Researcher: A phenylalanine on a helix of the target sits among several side chains of a nanobody binder. The target is D-Tyr-tRNATyr deacylase from Paenibacillus, possibly a single domain of it.

Target sequence: MTEPQAALPAAECLFQSVIDFDTEAERVSAFVTMLFRNAGSEPIEQPRIILSVSPARSCDISGKILSPQLIPAFSVYGKDGRKSGWSFTEDEWFANGKATGEYIIQSIEPLTMPPGVWLEMPDFHVSCAMERLRDGPLAIHGLLEAGELRFPVLNPISIHCSF

Starting nanobody: QVQLVESGGGSVQPGGSLRLSCVVSGYILGVDYVGWFRQVPGKGLEWVSGIRWDSGTTYYADSVKGRFTISQDNAKNTVYLQMNSLKPEDTAMYYCAALVLDYSDGSYYMYWGKGTQVTVSS

Modelled complex:
Amino acid sequence: MTEPQAALPAAECLFQSVIDFDTEAERVSAFVTMLFRNAGSEPIEQPRIILSVSPARSCDISGKILSPQLIPAFSVYGKDGRKSGWSFTEDEWFANGKATGEYIIQSIEPLTMPPGVWLEMPDFHVSCAMERLRDGPLAIHGLLEAGELRFPVLNPISIHCSF
Amino acid sequence: QVQLVESGGGSVQPGGSLRLSCVVSGYILGVDYVGWFRQVPGKGLEWVSGIRWDSGTTYYADSVKGRFTISQDNAKNTVYLQMNSLKPEDTAMYYCAALVLDYSDGSYYMYWGKGTQVTVSS
Repeated sequence: MTEPQAALPAAECLFQSVIDFDTEAERVSAFVTMLFRNAGSEPIEQPRIILSVSPARSCDISGKILSPQLIPAFSVYGKDGRKSGWSFTEDEWFANGKATGEYIIQSIEPLTMPPGVWLEMPDFHVSCAMERLRDGPLAIHGLLEAGELRFPVLNPISIHCSF
Repeated sequence: QVQLVESGGGSVQPGGSLRLSCVVSGYILGVDYVGWFRQVPGKGLEWVSGIRWDSGTTYYADSVKGRFTISQDNAKNTVYLQMNSLKPEDTAMYYCAALVLDYSDGSYYMYWGKGTQVTVSS
């Protein structure tokens, strides 16, 4: 008896977003939740999220992703099974993220993705001065990574400003 | 949504003093913690000091204990960092950051200011 062909891990990743154009401050902001689901039959362990934001050096990131320098104080707050917070993983995340637009993020507590369950990295914010978008959009791409497996966000964000 | 505006940076000689200010505005009700971080170009972000918004409890990195004092003025929604006995090693861009509690699920938003430069040189 042969094993099912669809036994390999698979994941689906999506952005949900709201876009704000602040003409007085001359800034564009994206308020984003990343949704992801294990579409395979085997648990996916310890995923990493890689966000790619462009234009590099022009965008700020904030929202529900914590700085690793503060994790001890706020992982305790999640002690009652609410270890659902997300954190940047690199010591140099601030400088490296600003320079390259790449941010590596993990759940503060170890995460397992059971088959069929929707999970989320909620409500992170990306903002950029409108003038920095003259030559190209504010773009946000996402990648869910687990070991060798790579699952891109299917609906990346692209926001164009015309002046 | 919370906005943070830093001010008070500048250039001083070793042994000098500066006072940084961070004005917090927007959704003040949810603010739980305000902290100072610093960054030297090409190095990682370093936590410096912080204060719990409601209780006023203060925290300091070992590298600044006894030299820096964090405080707040609740009437002005402002956090101060008094920096004394400044050393060349304190040269950095200083950022104010706030943690805002989402009461619906107990998680935190983290918001950042734009930074203010501190330069200590002989």

Numbering runs sequentially along each chain, with no antibody scheme. How do they meet?

Modeller: All structures and binding changes here are computed predictions, not measurements. That phenylalanine is the target's F74, which, along with its neighbour L70, meets the binder's CDR1 and CDR3. CDR3 also runs past the target's G63 and K64, while the binder's framework covers the target's W93 and F94.

Researcher: The starting design is the current lead. What happens with L101W and M110I, both in CDR3?

Modeller: The pair is predicted to be strongly deleterious. Binder L101 has no stable contact, whereas M110 makes a backbone hydrogen bond with the target's G63 and rests against its L66, S67 and L70. The variant cannot be placed reliably on the target, so neither mutation can be singled out.

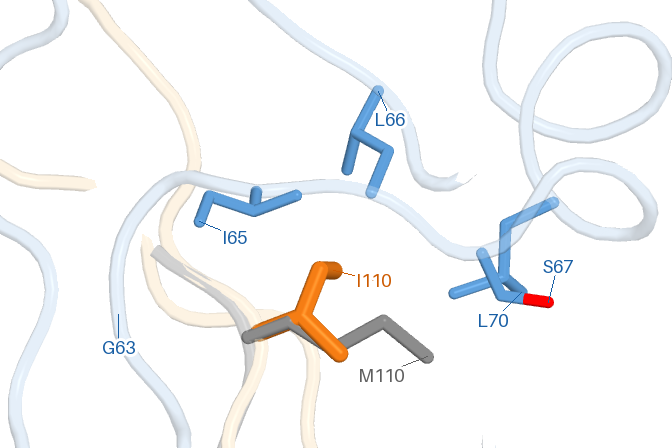
M110I beside target G63, L66, S67 and L70, with the old side chain gray, the new one orange and target residues blue. Each close-up shows one of several predicted models, with close polar atoms joined by dashes; only those that persist from model to model count as bonds in the text.

Researcher: And M110T alone?

Modeller: The modelled interaction gets stronger, and this variant becomes the current lead. Threonine keeps the backbone bond to the target's G63 but gives up methionine's contacts with L66, S67 and L70. Lost contacts don't explain a gain, though a compact side chain may sit more easily beside that backbone pairing.

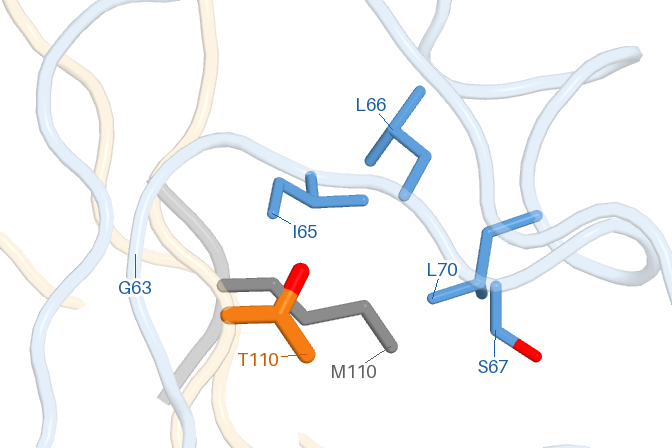
M110T with target G63, I65, L66, S67 and L70.

Researcher: What does L99Y do in CDR3?

Modeller: It is predicted to diminish binding sharply. Tyrosine touches the target's L70 and F74 just as leucine does, but binder W112 loses the target's S67. The larger ring may fit this hydrophobic spot poorly and shift the framework nearby.

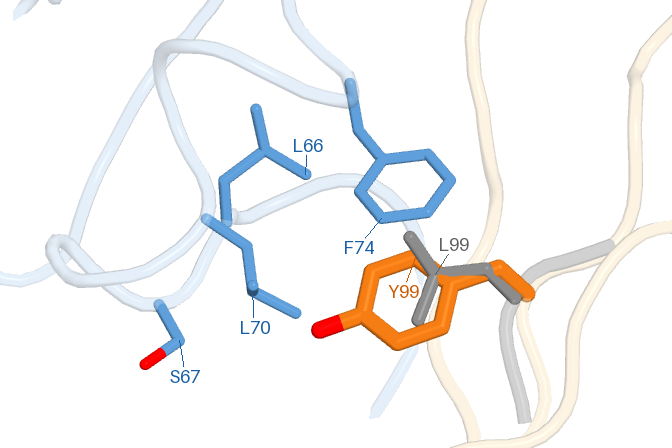
L99Y with target L66, S67, L70 and F74.

Researcher: How about L99A, S107T and Y109R, all in CDR3?

Modeller: The modelled interaction gets much weaker. Alanine keeps the target's F74 but no longer reaches L70, and threonine preserves serine's hydrogen bond to the target's K64. Arginine turns tyrosine's hydrogen bond with the target's D123 into a salt bridge, but loses H125 and brings positive charge close to K64. Lost packing and repulsion could both contribute.

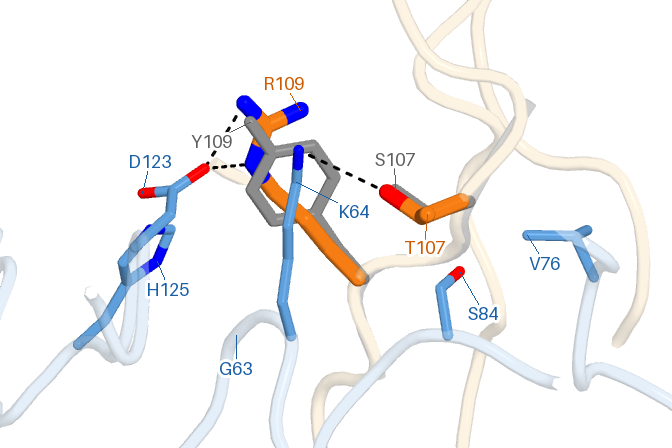
Y109R and S107T near target G63, K64, D123 and H125.

Researcher: What about Y111I, further along CDR3?

Modeller: That is predicted to be deleterious. In the current lead, the tyrosine lies against the target's S62 and H125, which isoleucine only grazes. Binder Y109 also loses its hydrogen bond to the target's D123. A broad ring probably covers these strand residues better than a short, branched chain.

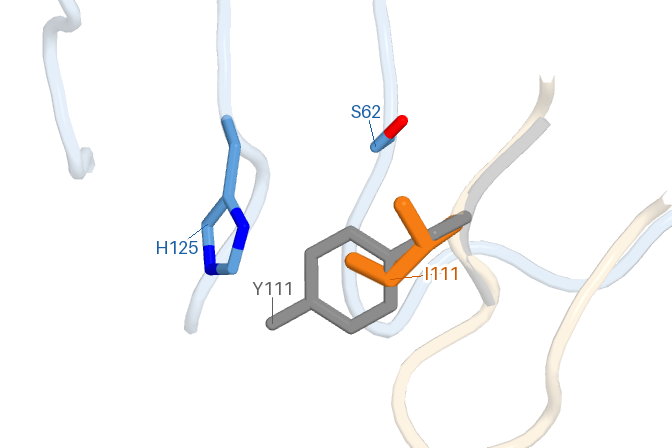
Y111I with target S62 and H125.

Researcher: Take R52Y in CDR2 with Y109F in CDR3.

Modeller: Together they are predicted to boost binding, and both carry forward into the current lead. Tyrosine takes over arginine's contact with the target's F74, pairing ring with ring. Phenylalanine still covers the target's G63, K64, D123 and H125, so the missing hydrogen bond to D123 seems dispensable. Binder L45 also gains the target's W93. The credit cannot be divided between the mutations.

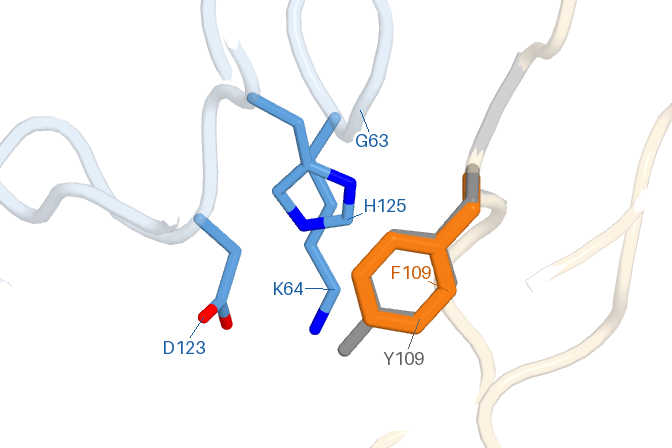
Y109F with target G63, K64, D123 and H125.

Researcher: What comes of D102G, S107Y and T110L in CDR3?

Modeller: They are predicted to be highly deleterious. In the current lead, binder D102 forms a salt bridge with the target's K64, S107 hydrogen-bonds to that lysine, and T110 pairs with the backbone of G63. No dependable complex emerges for the variant. Removing the lysine's polar partners is a plausible cause, but unproven.

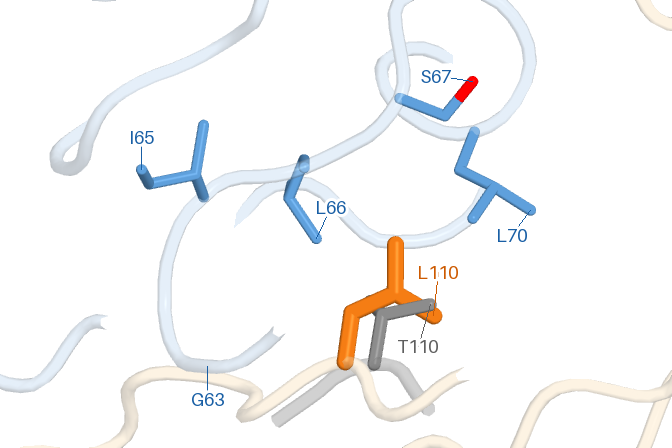
T110L with target G63, I65, L66, S67 and L70.

Researcher: And Y108I by itself?

Modeller: Binding is predicted to diminish greatly. This CDR3 tyrosine leans on the target's F74, while isoleucine touches the target's L66 instead. Hydrophobicity alone appears insufficient here, and the likely loss is the contact between rings.

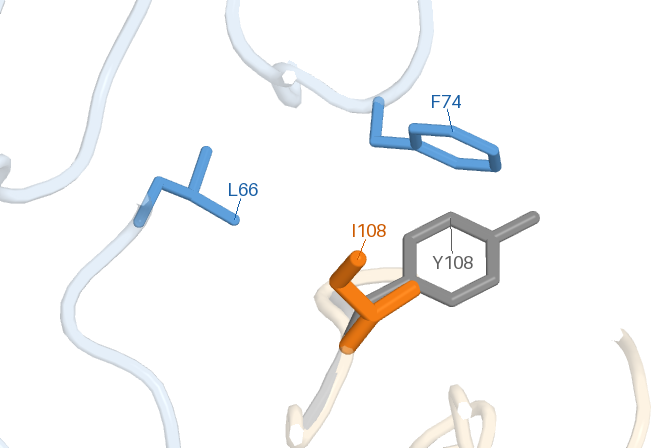
Y108I with target L66 and F74.

Researcher: Suppose Y33H in CDR1 joins G106Q and F109M in CDR3.

Modeller: The modelled interaction becomes far weaker. Histidine retains tyrosine's contact with the target's F74, and glutamine loses glycine's faint touch on V76. Methionine keeps the target's G63 and K64 but not D123 or H125, and several framework contacts go too. Poorer coverage at binder position 109 may matter, though it is not isolated.

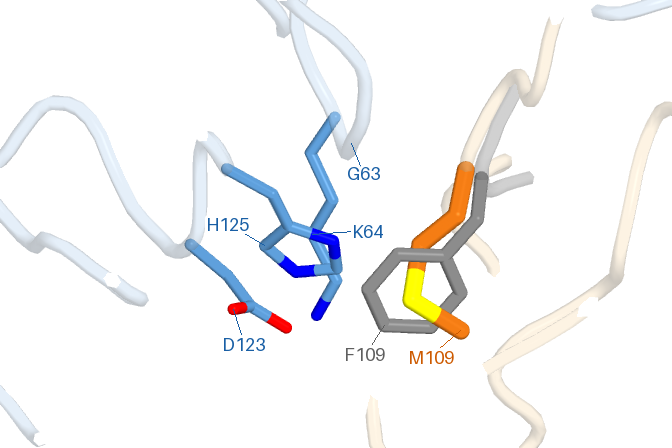
F109M with target G63, K64, D123 and H125.

Researcher: What about Y33R with S107G?

Modeller: This pair is predicted to diminish binding severely. It replaces a ring that meets the target's F74 and removes the hydroxyl that bonds to the target's K64. The variant's placement is too uncertain to show new contacts or say which loss matters more.

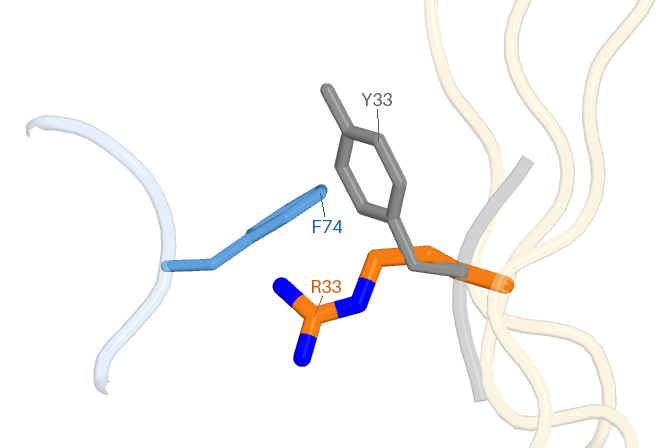
Y33R with target F74.

Researcher: How do Y33H, Y52A and D102G fare together?

Modeller: The combination is predicted to be very deleterious, and no trustworthy binding arrangement is found. Both binder tyrosines touch the target's F74 in the current lead, and the aspartate pairs with the target's K64. Aromatic packing and charge pairing may be suffering at once.

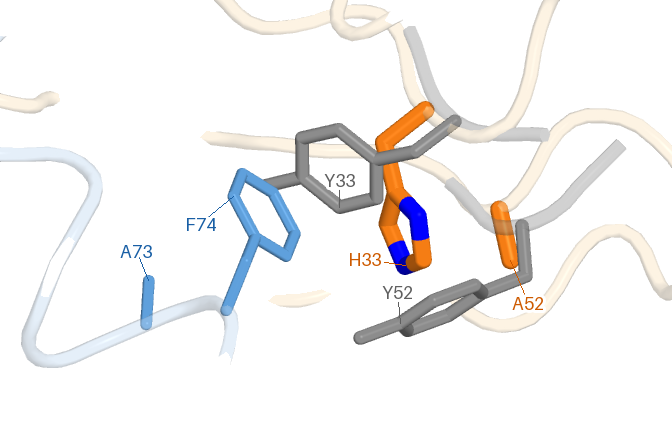
Y33H and Y52A with target A73 and F74.

Researcher: What does D54K do in CDR2?

Modeller: It is predicted to be neutral, so the current lead stays. Neither aspartate nor lysine holds a lasting contact with the target, which probably explains why reversing the charge matters so little. Binder L45 loses the target's W93 without evident cost.

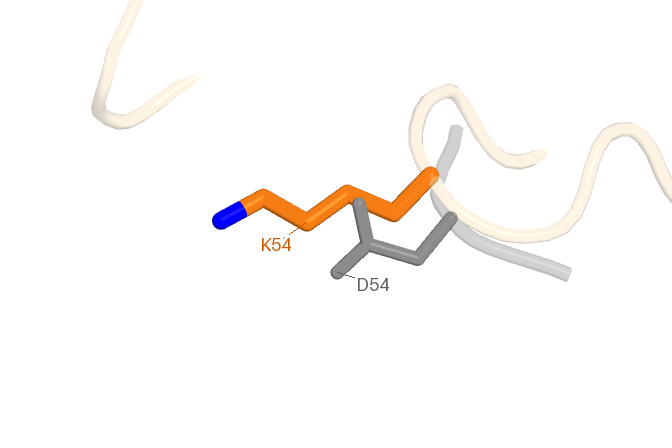
D54K, with no target residue close enough to be drawn.

Researcher: And D102S with Y108T?

Modeller: The modelled interaction gets substantially weaker. Serine lacks the charge that binder D102 offers the target's K64, and threonine lacks the ring that Y108 sets against F74. With no reliable structure for the complex, those remain suspected causes, although the second echoes Y108I.

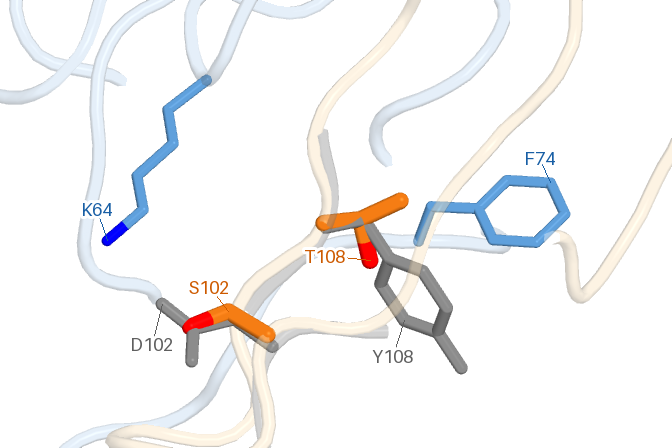
Y108T and D102S with target K64 and F74.

Researcher: What happens with Y33I and Y52R?

Modeller: They are predicted to diminish binding by a wide margin. Both tyrosines meet the target's F74, but neither replacement keeps a consistent target contact. Binder L99 loses F74 as well, while W47 picks up the target's A73. The cluster around the phenylalanine seems to come apart.

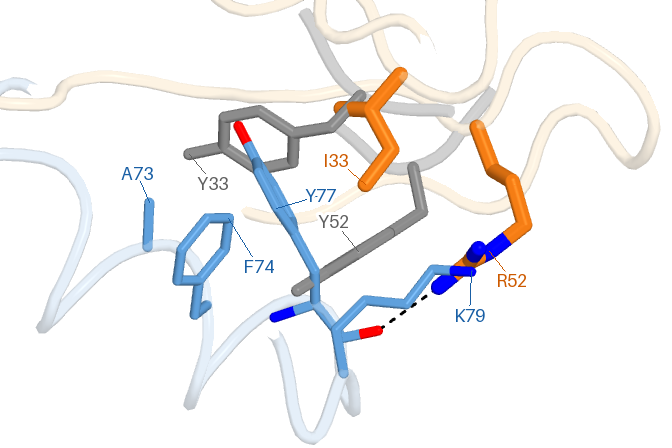
Y33I and Y52R with target A73, F74, Y77 and K79.

Researcher: And Y52R with T110L?

Modeller: That too is predicted to be strongly deleterious. Arginine still reaches the target's F74, and leucine keeps the G63 backbone bond while adding contacts with the target's L66 and L70. As with methionine, more contact at binder position 110 accompanies weaker predicted binding. Crowding is possible, but the lost tyrosine could also be responsible.

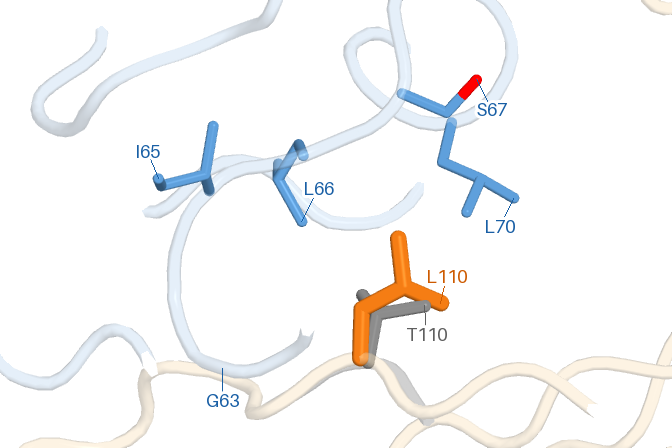
T110L with target G63, I65, L66, S67 and L70.

Researcher: Consider I28T in CDR1 with L101K and Y108H in CDR3.

Modeller: This set is predicted to be beneficial, and all three enter the current lead. Binder positions 28 and 101 make no stable target contact before or after, and histidine keeps a ring against the target's F74. The contacts don't explain the gain or show which mutation supplies it.

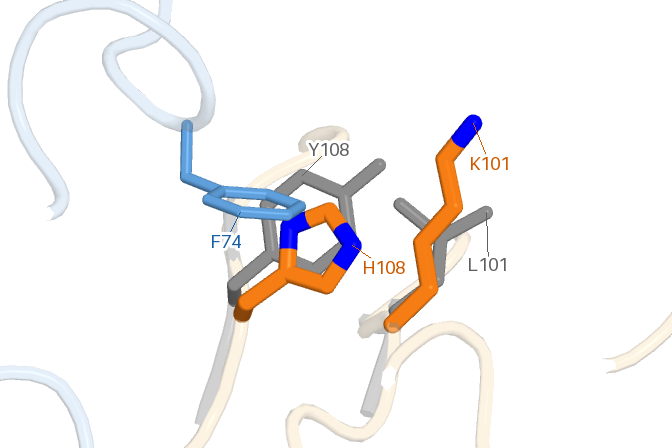
Y108H and L101K with target F74.

Researcher: What about Y33H, Y52R and H108F?

Modeller: The modelled interaction gets far weaker. Histidine at binder position 33 still touches the target's F74, but arginine loses it, and phenylalanine moves from F74 to the target's V76. New contacts elsewhere, including binder T110 with target L70, do not compensate. A ring at position 108 apparently guarantees little when its neighbours also change.

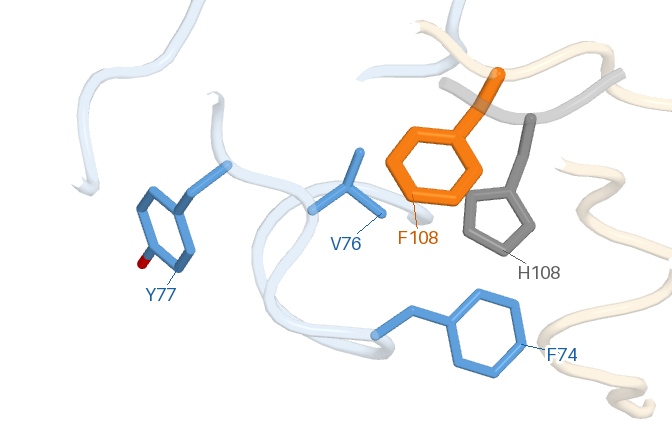
H108F with target F74, V76 and Y77.

Researcher: Which design comes out best overall?

Modeller: The one carrying I28T, R52Y, L101K, Y108H, Y109F and M110T. Its interface is predicted with confidence, and its modelled binding is far stronger than that of the starting design.

Final nanobody: QVQLVESGGGSVQPGGSLRLSCVVSGYTLGVDYVGWFRQVPGKGLEWVSGIYWDSGTTYYADSVKGRFTISQDNAKNTVYLQMNSLKPEDTAMYYCAALVKDYSDGSHFTYWGKGTQVTVSS

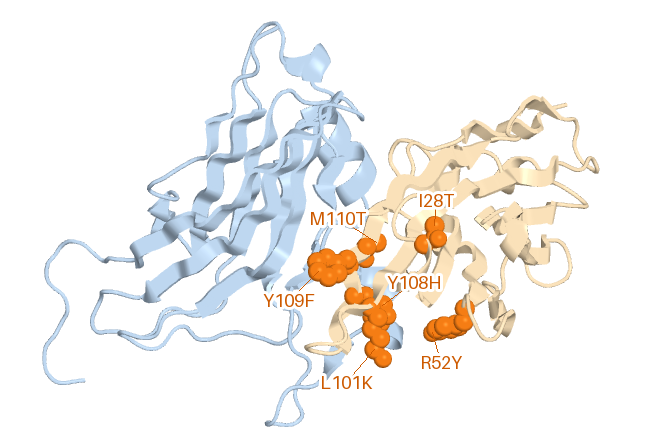
The whole final complex, with the target pale blue, the binder pale orange and side chains that differ from the start as orange spheres.

Researcher: So what does this target want from a binder?

Modeller: The predictions favor surrounding the target's F74 with rings: tyrosines at binder positions 33 and 52, and histidine or tyrosine at 108. Leucine at binder position 99 spans the target's L70 and F74. Around the target's K64, they favor keeping binder D102, D105 and S107 as acidic and hydrogen-bonding partners, although D105 is never varied and the others change only in combinations.

Along CDR3, they favor an aromatic at 109 over the target's D123 and H125, a compact threonine at 110 whose backbone bonds to the target's G63, and tyrosine at 111 beside the target's S62. The unchanged binder framework completes the interface, with F37 on target L70, L45, Y95 and W112 around target W93 and F94, and K114 paired with target D60.

The predictions argue against tyrosine at binder position 99 and isoleucine at 108 or 111. Less conclusively, they disfavor replacing the tyrosines around the target's F74, stripping its K64 of polar partners, or putting a larger hydrophobic side chain at binder position 110.